# Fitting a minibinder to a SnoaL-like domain-containing protein

The binder covers a surface of this SnoaL-like domain-containing protein where strands, loops and a helix present hydrophobic side chains among charged ones. It is a 67-residue minibinder that makes contact mainly through its first and third helices.

Target sequence: MTAESDLPSRADVGALLDRYLLDLDAGSLDEAWARSLFTEDAVVEFPVGRHEGVPGLAAFHRTALAKFARTQHLNSPAAVDLYGDRARLRANLVSTQVLPGGSLFTTGTRAEGLASRTAHGWRLRRLSFHLIWSTGSPHPA

Starting binder: RRFSDDSGLSFDERMRIMRRFARELRRAIENGDSEEAIESILRRAEDAGVSRFFLYMYYYLHVLENR

The predicted pose of the binder on its target:
């Protein structure tokens, strides 16, 4: 495989993470959103929670996000390894959560994912986040 | 595989430990237990492979009521 022949696929896979993170901060998550980014059997895993499948995936995220007044997720470009109709992606992520009351906490994480090419384009099949560092308290005072 | 989040524990094992210590933490906070009692809970969770950051996050997200 050559880097030039793979550029559109790598860009499409990386964009899945970009859109996911921006959408978390925008706060308009619904079933259509989940289906536009994830395969039906997708698994999303955070250090303190996990959800399997597209049904309920948007609500899973909304429930966690509702505990915060605001969030901001900033990612590096994803490193993408292609294997035909499958891909691995990895990226660094720094995110800050604004808690009720105005205090903040920040995490640095490694995002890791698996993607598959479907009839409707690339979709995430797995997405997980692994803590590297944090600062602040993850709860209101 | 690049990092282990919690001393190589599986997700299910970490969640069991978090649930156990988050309930202890809830009770201690609700009862107004001393800072030393709370610190003991945090240290025991750390000894079991769960950071105090994640224990508090789990507590806030899953144990503490929103209402």

All structures and substitution effects here are computed predictions, not measurements. Substitutions are always in the binder, and each variant is built from and compared with the template, the best design so far.

## Arg14Val, Phe53Met, Tyr56Phe, Leu64Gln

Binder Phe53 rests on target Phe105, Thr107, Ser134 and Pro138, and binder Tyr56 on target Pro138 and His139. Binder Arg14 and Leu64 hydrogen-bond to target Pro47 and Lys67, respectively. What happens when all four change?

Result: The variant ranks far worse and cannot be placed reliably. Losing the Phe53 ring or the Arg14 bond may contribute.

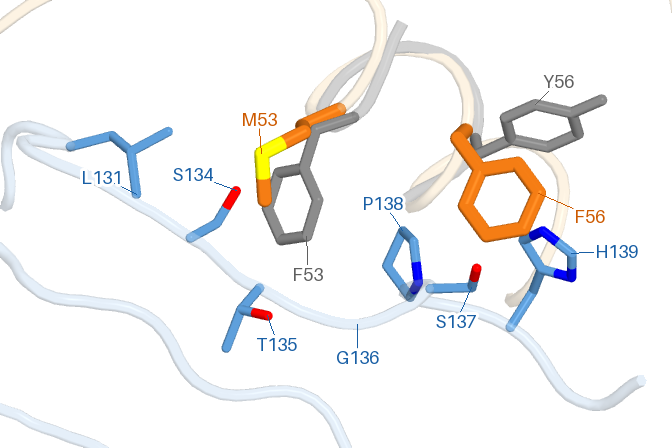
Phe53Met and Tyr56Phe overlaid on the template pose near target Ser134, Pro138 and His139, with old side chains gray, new ones orange and target residues blue. Only one of the repeated predictions is pictured each time, with dashes for its possible hydrogen bonds; some don't hold up in repeat predictions, and the text doesn't count them.

## Met15Leu, Phe53Glu, Tyr60Phe, Glu65Val

Binder Tyr60 lies among target Lys67, Phe68, Leu99, His139 and Pro140, hydrogen-bonding to that lysine's backbone. Binder Met15 touches target Val48, and binder Glu65 grazes the lysine. What if they change along with Phe53?

Result: Predicted binding is greatly reduced, leaving the pose uncertain. A charge at position 53 probably suits its largely nonpolar surroundings poorly.

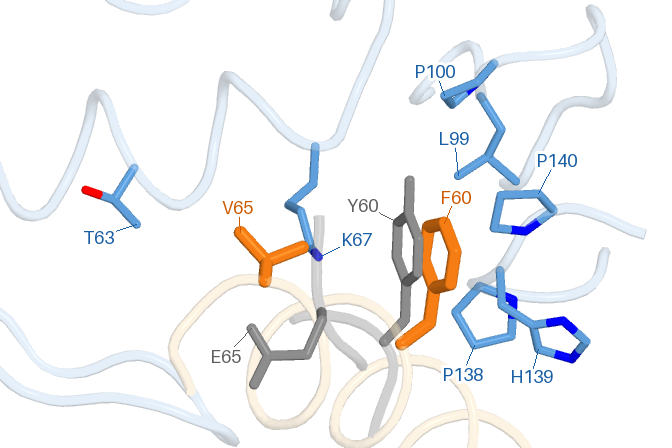
Tyr60Phe and Glu65Val overlaid on the template pose near target Lys67, Leu99 and His139.

## Arg2Val, Asp5Gly, Phe11Trp, Phe54Tyr

Binder Arg2 forms a salt bridge with target Glu112, while binder Asp5 makes only glancing contact. Binder Phe11 covers target Glu45, Gly49 and Arg50, and binder Phe54 covers target Pro47, Val48 and Leu131. How do smaller tail residues and larger aromatics fare?

Result: They rank far worse, with no dependable pose. Crowding is one possible cause.

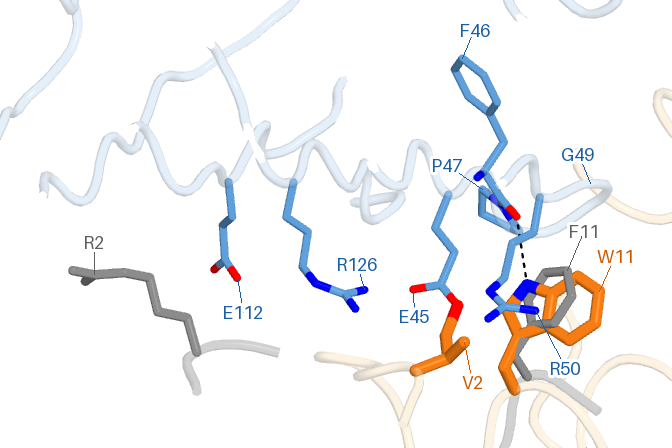
Phe11Trp and Arg2Val with target Glu45, Arg50 and Glu112.

## Asp5Asn, Phe53Ile, Leu61Glu

Binder Leu61 sits against target Lys67 and Phe68. What does an acid do there, alongside changes at Asp5 and Phe53?

Result: The set is predicted to destabilize the complex greatly, and its contacts are unresolved. Burying glutamate may cost more than the nearby lysine repays.

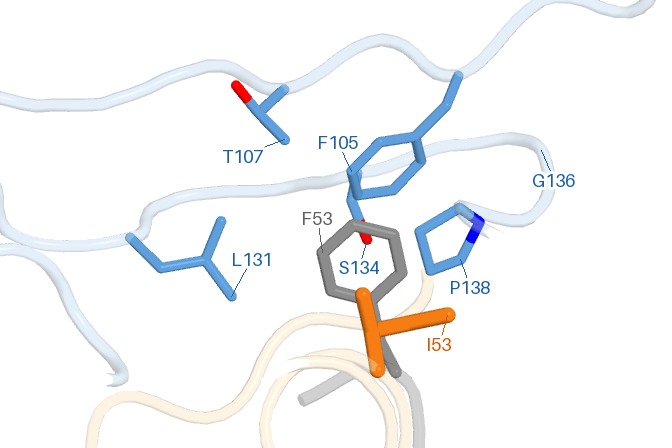
Phe53Ile with target Phe105, Thr107 and Pro138.

## Phe3Tyr, Arg14Leu, Phe53Leu, Tyr60Leu

Binder Phe3, in the N-terminal tail, leans on target Arg110. What if it gains a hydroxyl while binder Arg14, Phe53 and Tyr60 become leucine?

Result: This variant ranks far lower and finds no clear placement. Leucine presumably cannot replace the broad rings or side-chain hydrogen bonds.

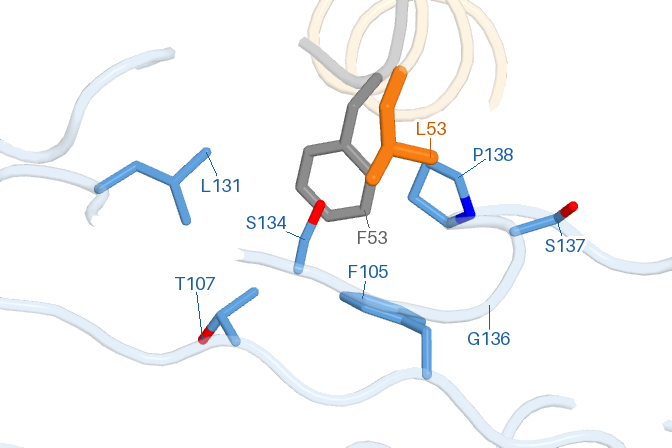
Phe53Leu overlaid on the template pose near target Phe105, Thr107 and Pro138.

## Arg14Lys, Tyr56Glu, Tyr60Gln, Leu61Tyr

Binder Tyr56, Tyr60 and Leu61 line the third helix, reaching from target Pro138 to Phe68. How does this face respond to more polar residues, with lysine at position 14?

Result: Predicted binding is sharply reduced, and no trustworthy pose emerges. Lost hydrophobic packing is a plausible reason.

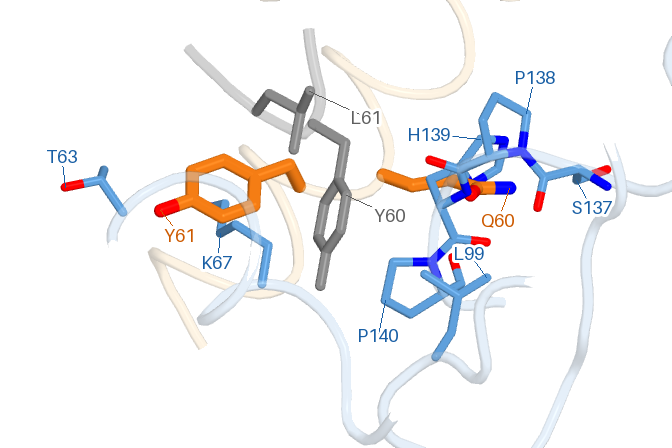
Tyr60Gln and Leu61Tyr overlaid on the template pose near target Lys67, Leu99 and His139.

## Phe3Tyr, Phe54Leu

Binder Phe3 meets target Arg110, and binder Phe54 meets target Pro47, Val48 and Leu131. What follows from replacing both phenylalanines?

Result: The variant ranks better and becomes the template. Binder Tyr3 now touches target Ser128, while binder Leu54 keeps target Val48 and Leu131. A smaller hydrophobe may seat the helix more comfortably, though either substitution could be responsible.

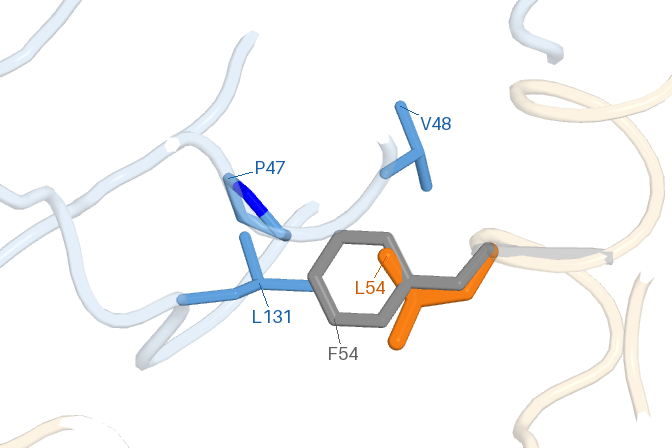
Phe54Leu with target Pro47, Val48 and Leu131.

## Arg1Glu, Leu54Gln, Tyr58Phe, Arg67Lys

Binder Leu54 and Tyr58 both touch target Val48, whereas the binder's terminal arginines make little contact. What does changing these four do?

Result: It ranks worse. Binder Phe58 still reaches target Val48, but binder Gln54 keeps only target Leu131, suggesting that an amide suits this greasy patch poorly.

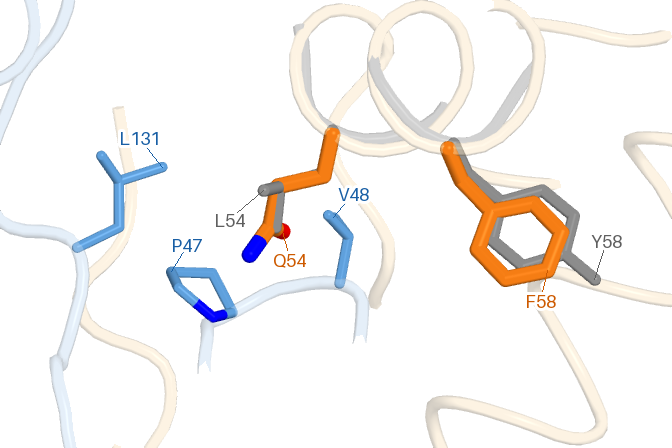
Leu54Gln and Tyr58Phe with target Pro47, Val48 and Leu131.

## Met18Leu, Tyr59Trp

Binder Met18 touches target Val48 from the first helix, and binder Tyr59 has no steady partner. How do leucine and tryptophan compare?

Result: Predicted binding is essentially unchanged, so the template stays. Binder Leu18 keeps the contact, and Trp59 only brushes target His139. Binder Leu61 gains target Ala64 as binder Met57 loses target Val48, perhaps an even trade.

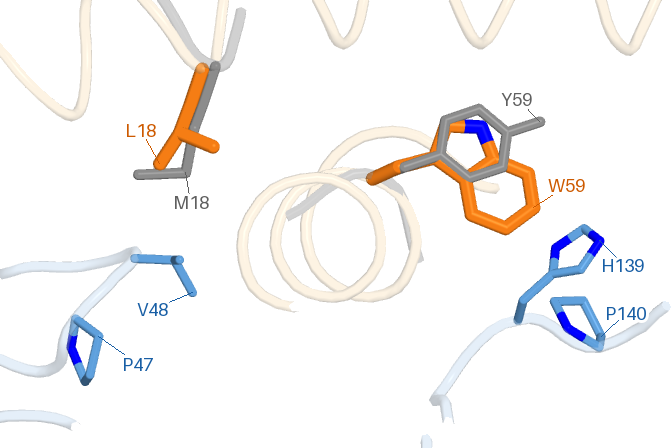
Met18Leu and Tyr59Trp with target Val48 and His139.

## Arg2Glu, Asp5Tyr, Tyr60Asn, His62Met

Binder Tyr60 and His62 hydrogen-bond to the backbones of target Lys67 and Val48, respectively, while binder Arg2 and Asp5 now hardly engage. What if all are replaced?

Result: The variant ranks far worse, without a reliable pose. Asparagine is probably too short to fill the tyrosine's site.

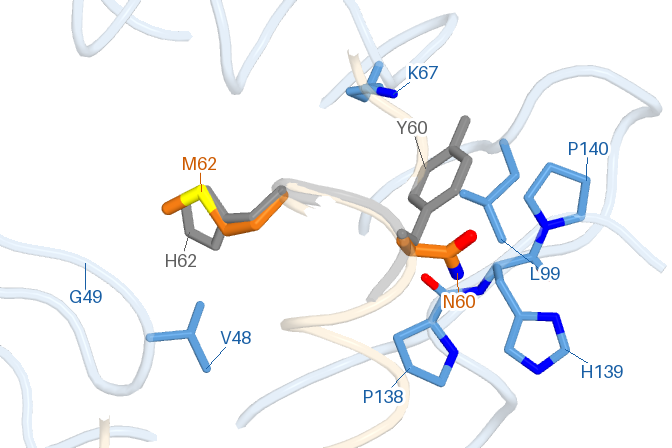
Tyr60Asn and His62Met overlaid on the template pose near target Val48 and Lys67.

## Arg1Ser, Met18Leu, Met57Leu

Binder Met57 spans target Val48, Phe105 and Pro138, binder Met18 shares that valine, and binder Arg1 is free. How do two leucines and a serine fare?

Result: Predicted binding is improved, and all three carry forward. Both leucines touch target Val48, and binder Leu57 keeps target Pro138 but loses Phe105. Since Met18Leu appeared in a neutral variant, the less flexible side chain at 57 may matter, but the contacts do not explain the gain.

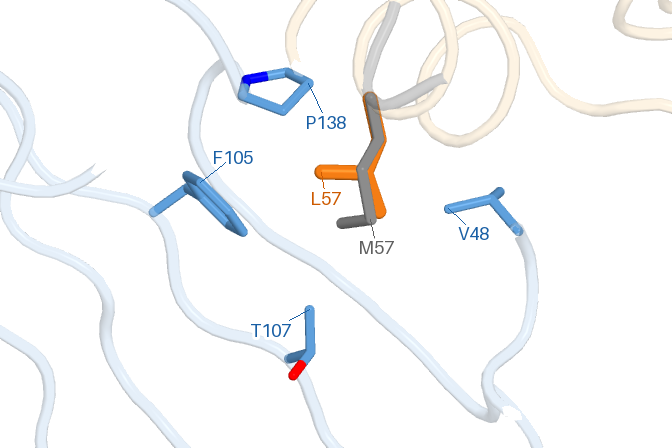
Met57Leu with target Val48, Phe105 and Pro138.

## Arg2Ile, Tyr60Trp

Binder Arg2 now lacks a partner, while Tyr60 still packs and hydrogen-bonds at target Lys67. What do isoleucine and a larger ring change?

Result: The variant ranks about the same and is not kept. Binder Trp60 preserves the tyrosine's contacts and adds target Pro100. Both rings can donate a hydrogen bond, which may explain the tolerance.

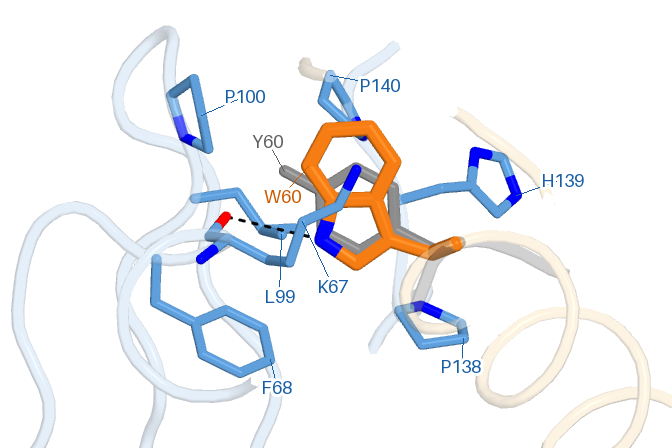
Tyr60Trp with target Lys67, Phe68 and Pro100.

## Arg2Met, Tyr3Met, His62Gln, Glu65Leu

Of these binder residues, only His62 has a firm contact, its bond to the backbone of target Val48. What happens when it changes with three loop residues?

Result: Predicted binding is greatly reduced, and the placement is doubtful. Losing the ring at 62 may be the cause.

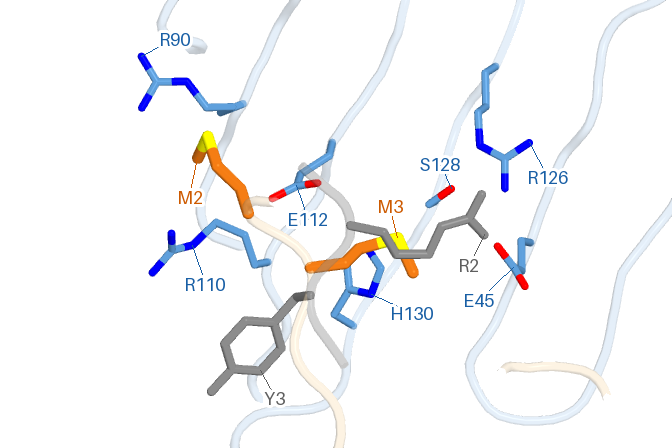
Tyr3Met and Arg2Met overlaid on the template pose near target Arg110, Glu112 and Ser128.

## Ser4Ile, Asp5Glu, Glu30Asp, His62Tyr

Binder Ser4, Asp5 and Glu30 have no lasting target contacts. What if they change while His62, bonded to target Val48, becomes tyrosine?

Result: The set is predicted to stabilize the complex and becomes the template. Binder Ile4 nestles against target Leu131, Ile132 and Trp133, and the backbones of binder Ile4 and Arg2 pair with target Ile132 and Ser134. Binder Tyr62 trades the hydrogen bond for packing against target Val48 and Thr63. Isoleucine favors extended backbones and may help the tail lie along the strand, though its effect is not isolated.

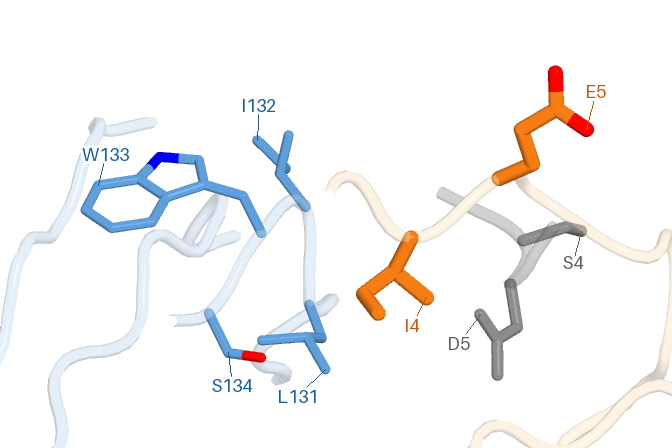
Ser4Ile and Asp5Glu beside target Leu131 to Ser134, with the old binder overlaid on the new pose.

## Leu54Glu, Tyr58His, Tyr60Ala

Binder Leu54 and Tyr58 flank target Val48, and binder Tyr60 fills the site beside target Phe68. How do an acid and two smaller residues compare?

Result: They rank far lower. Binder Glu54 keeps its hydrophobic neighbors and His58 adds a bond to the backbone of target Val48, but binder Ala60 retains only its backbone bond. The vacated site and a poorly solvated charge probably outweigh any gains.

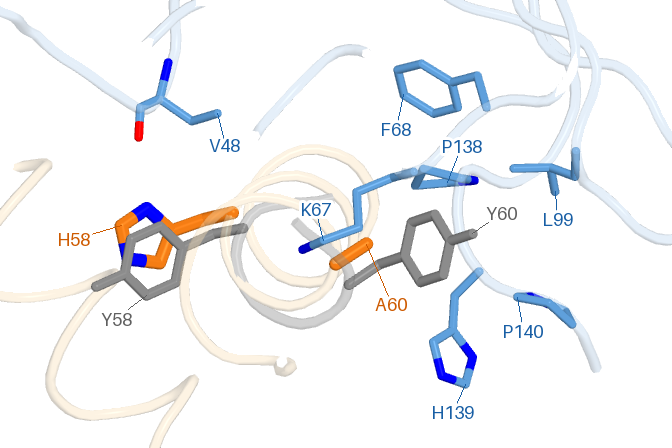
Tyr60Ala and Tyr58His with target Val48, Lys67 and Phe68.

## Leu54His, Tyr56Trp, Tyr58Phe, Leu61Met

These third-helix residues all touch the target, with binder Leu61 against target Ala64, Lys67 and Phe68. What does reshaping them do?

Result: The variant ranks worse. Binder Trp56 and Phe58 keep their partners, His54 adds target Pro47, and binder Met61 loses target Lys67. Polarity at 54 or a looser fit at 61 could be responsible.

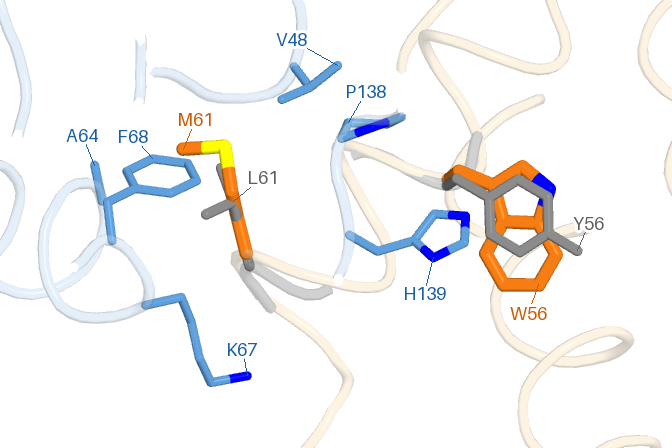
Leu61Met and Tyr56Trp with target Ala64, Phe68 and Pro138.

## Leu61Phe, Asn66Asp

Binder Leu61 lies against target Ala64, Lys67 and Phe68, and binder Asn66 skims that lysine. What do a ring and an acid bring?

Result: Predicted binding is reduced. Binder Phe61 keeps the same neighbors, but Leu18 and Tyr58 lose target Val48, and binder Leu64 loses its backbone bond. Although binder Tyr62 gains a hydrogen bond, the bulkier ring may shift the helix unfavorably.

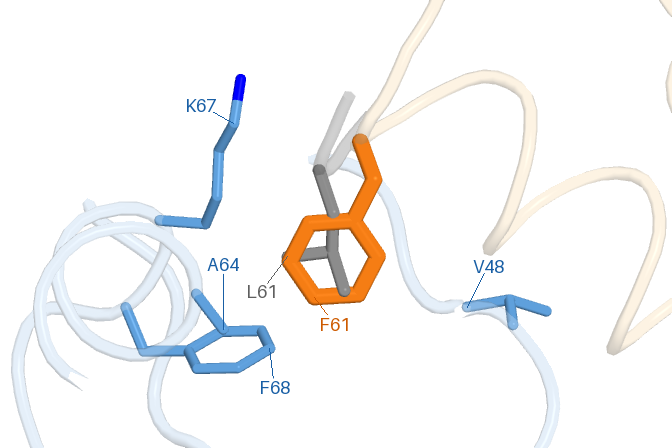
Leu61Phe with target Ala64, Lys67 and Phe68.

## What this target wants

The best design combines Arg1Ser, Phe3Tyr, Ser4Ile, Asp5Glu, Met18Leu, Glu30Asp, Phe54Leu, Met57Leu and His62Tyr. It ranks far better than the start, with a confidently predicted interface.

Final binder: SRYIEDSGLSFDERMRILRRFARELRRAIDNGDSEEAIESILRRAEDAGVSRFLLYLYYYLYVLENR

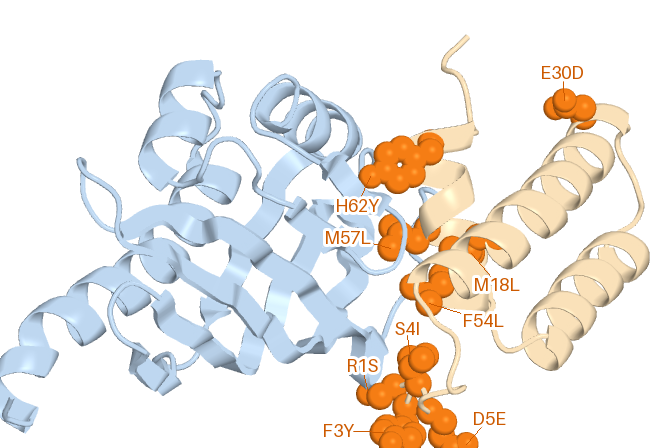
The final complex, with the target pale blue, the binder pale orange and side chains that differ from the start as orange spheres.

The predictions favor hydrophobic cover around target Val48, supplied by binder Met15, Leu18, Leu54, Leu57, Tyr58 and Tyr62. They also favor phenylalanine at binder position 53, a hydrogen-bonding aromatic at 60, leucine at 61, and a tail with Ile4 that pairs with the strand at target Ile132. Binder Phe11 and Arg14 remain in place, holding the target stretch from Glu45 to Arg50.

They disfavor polar residues at binder position 54, charge or extra bulk at 61, and loss of the rings at 53, 60 or 62. Because every variant combines substitutions, these preferences are inferences from recurring patterns.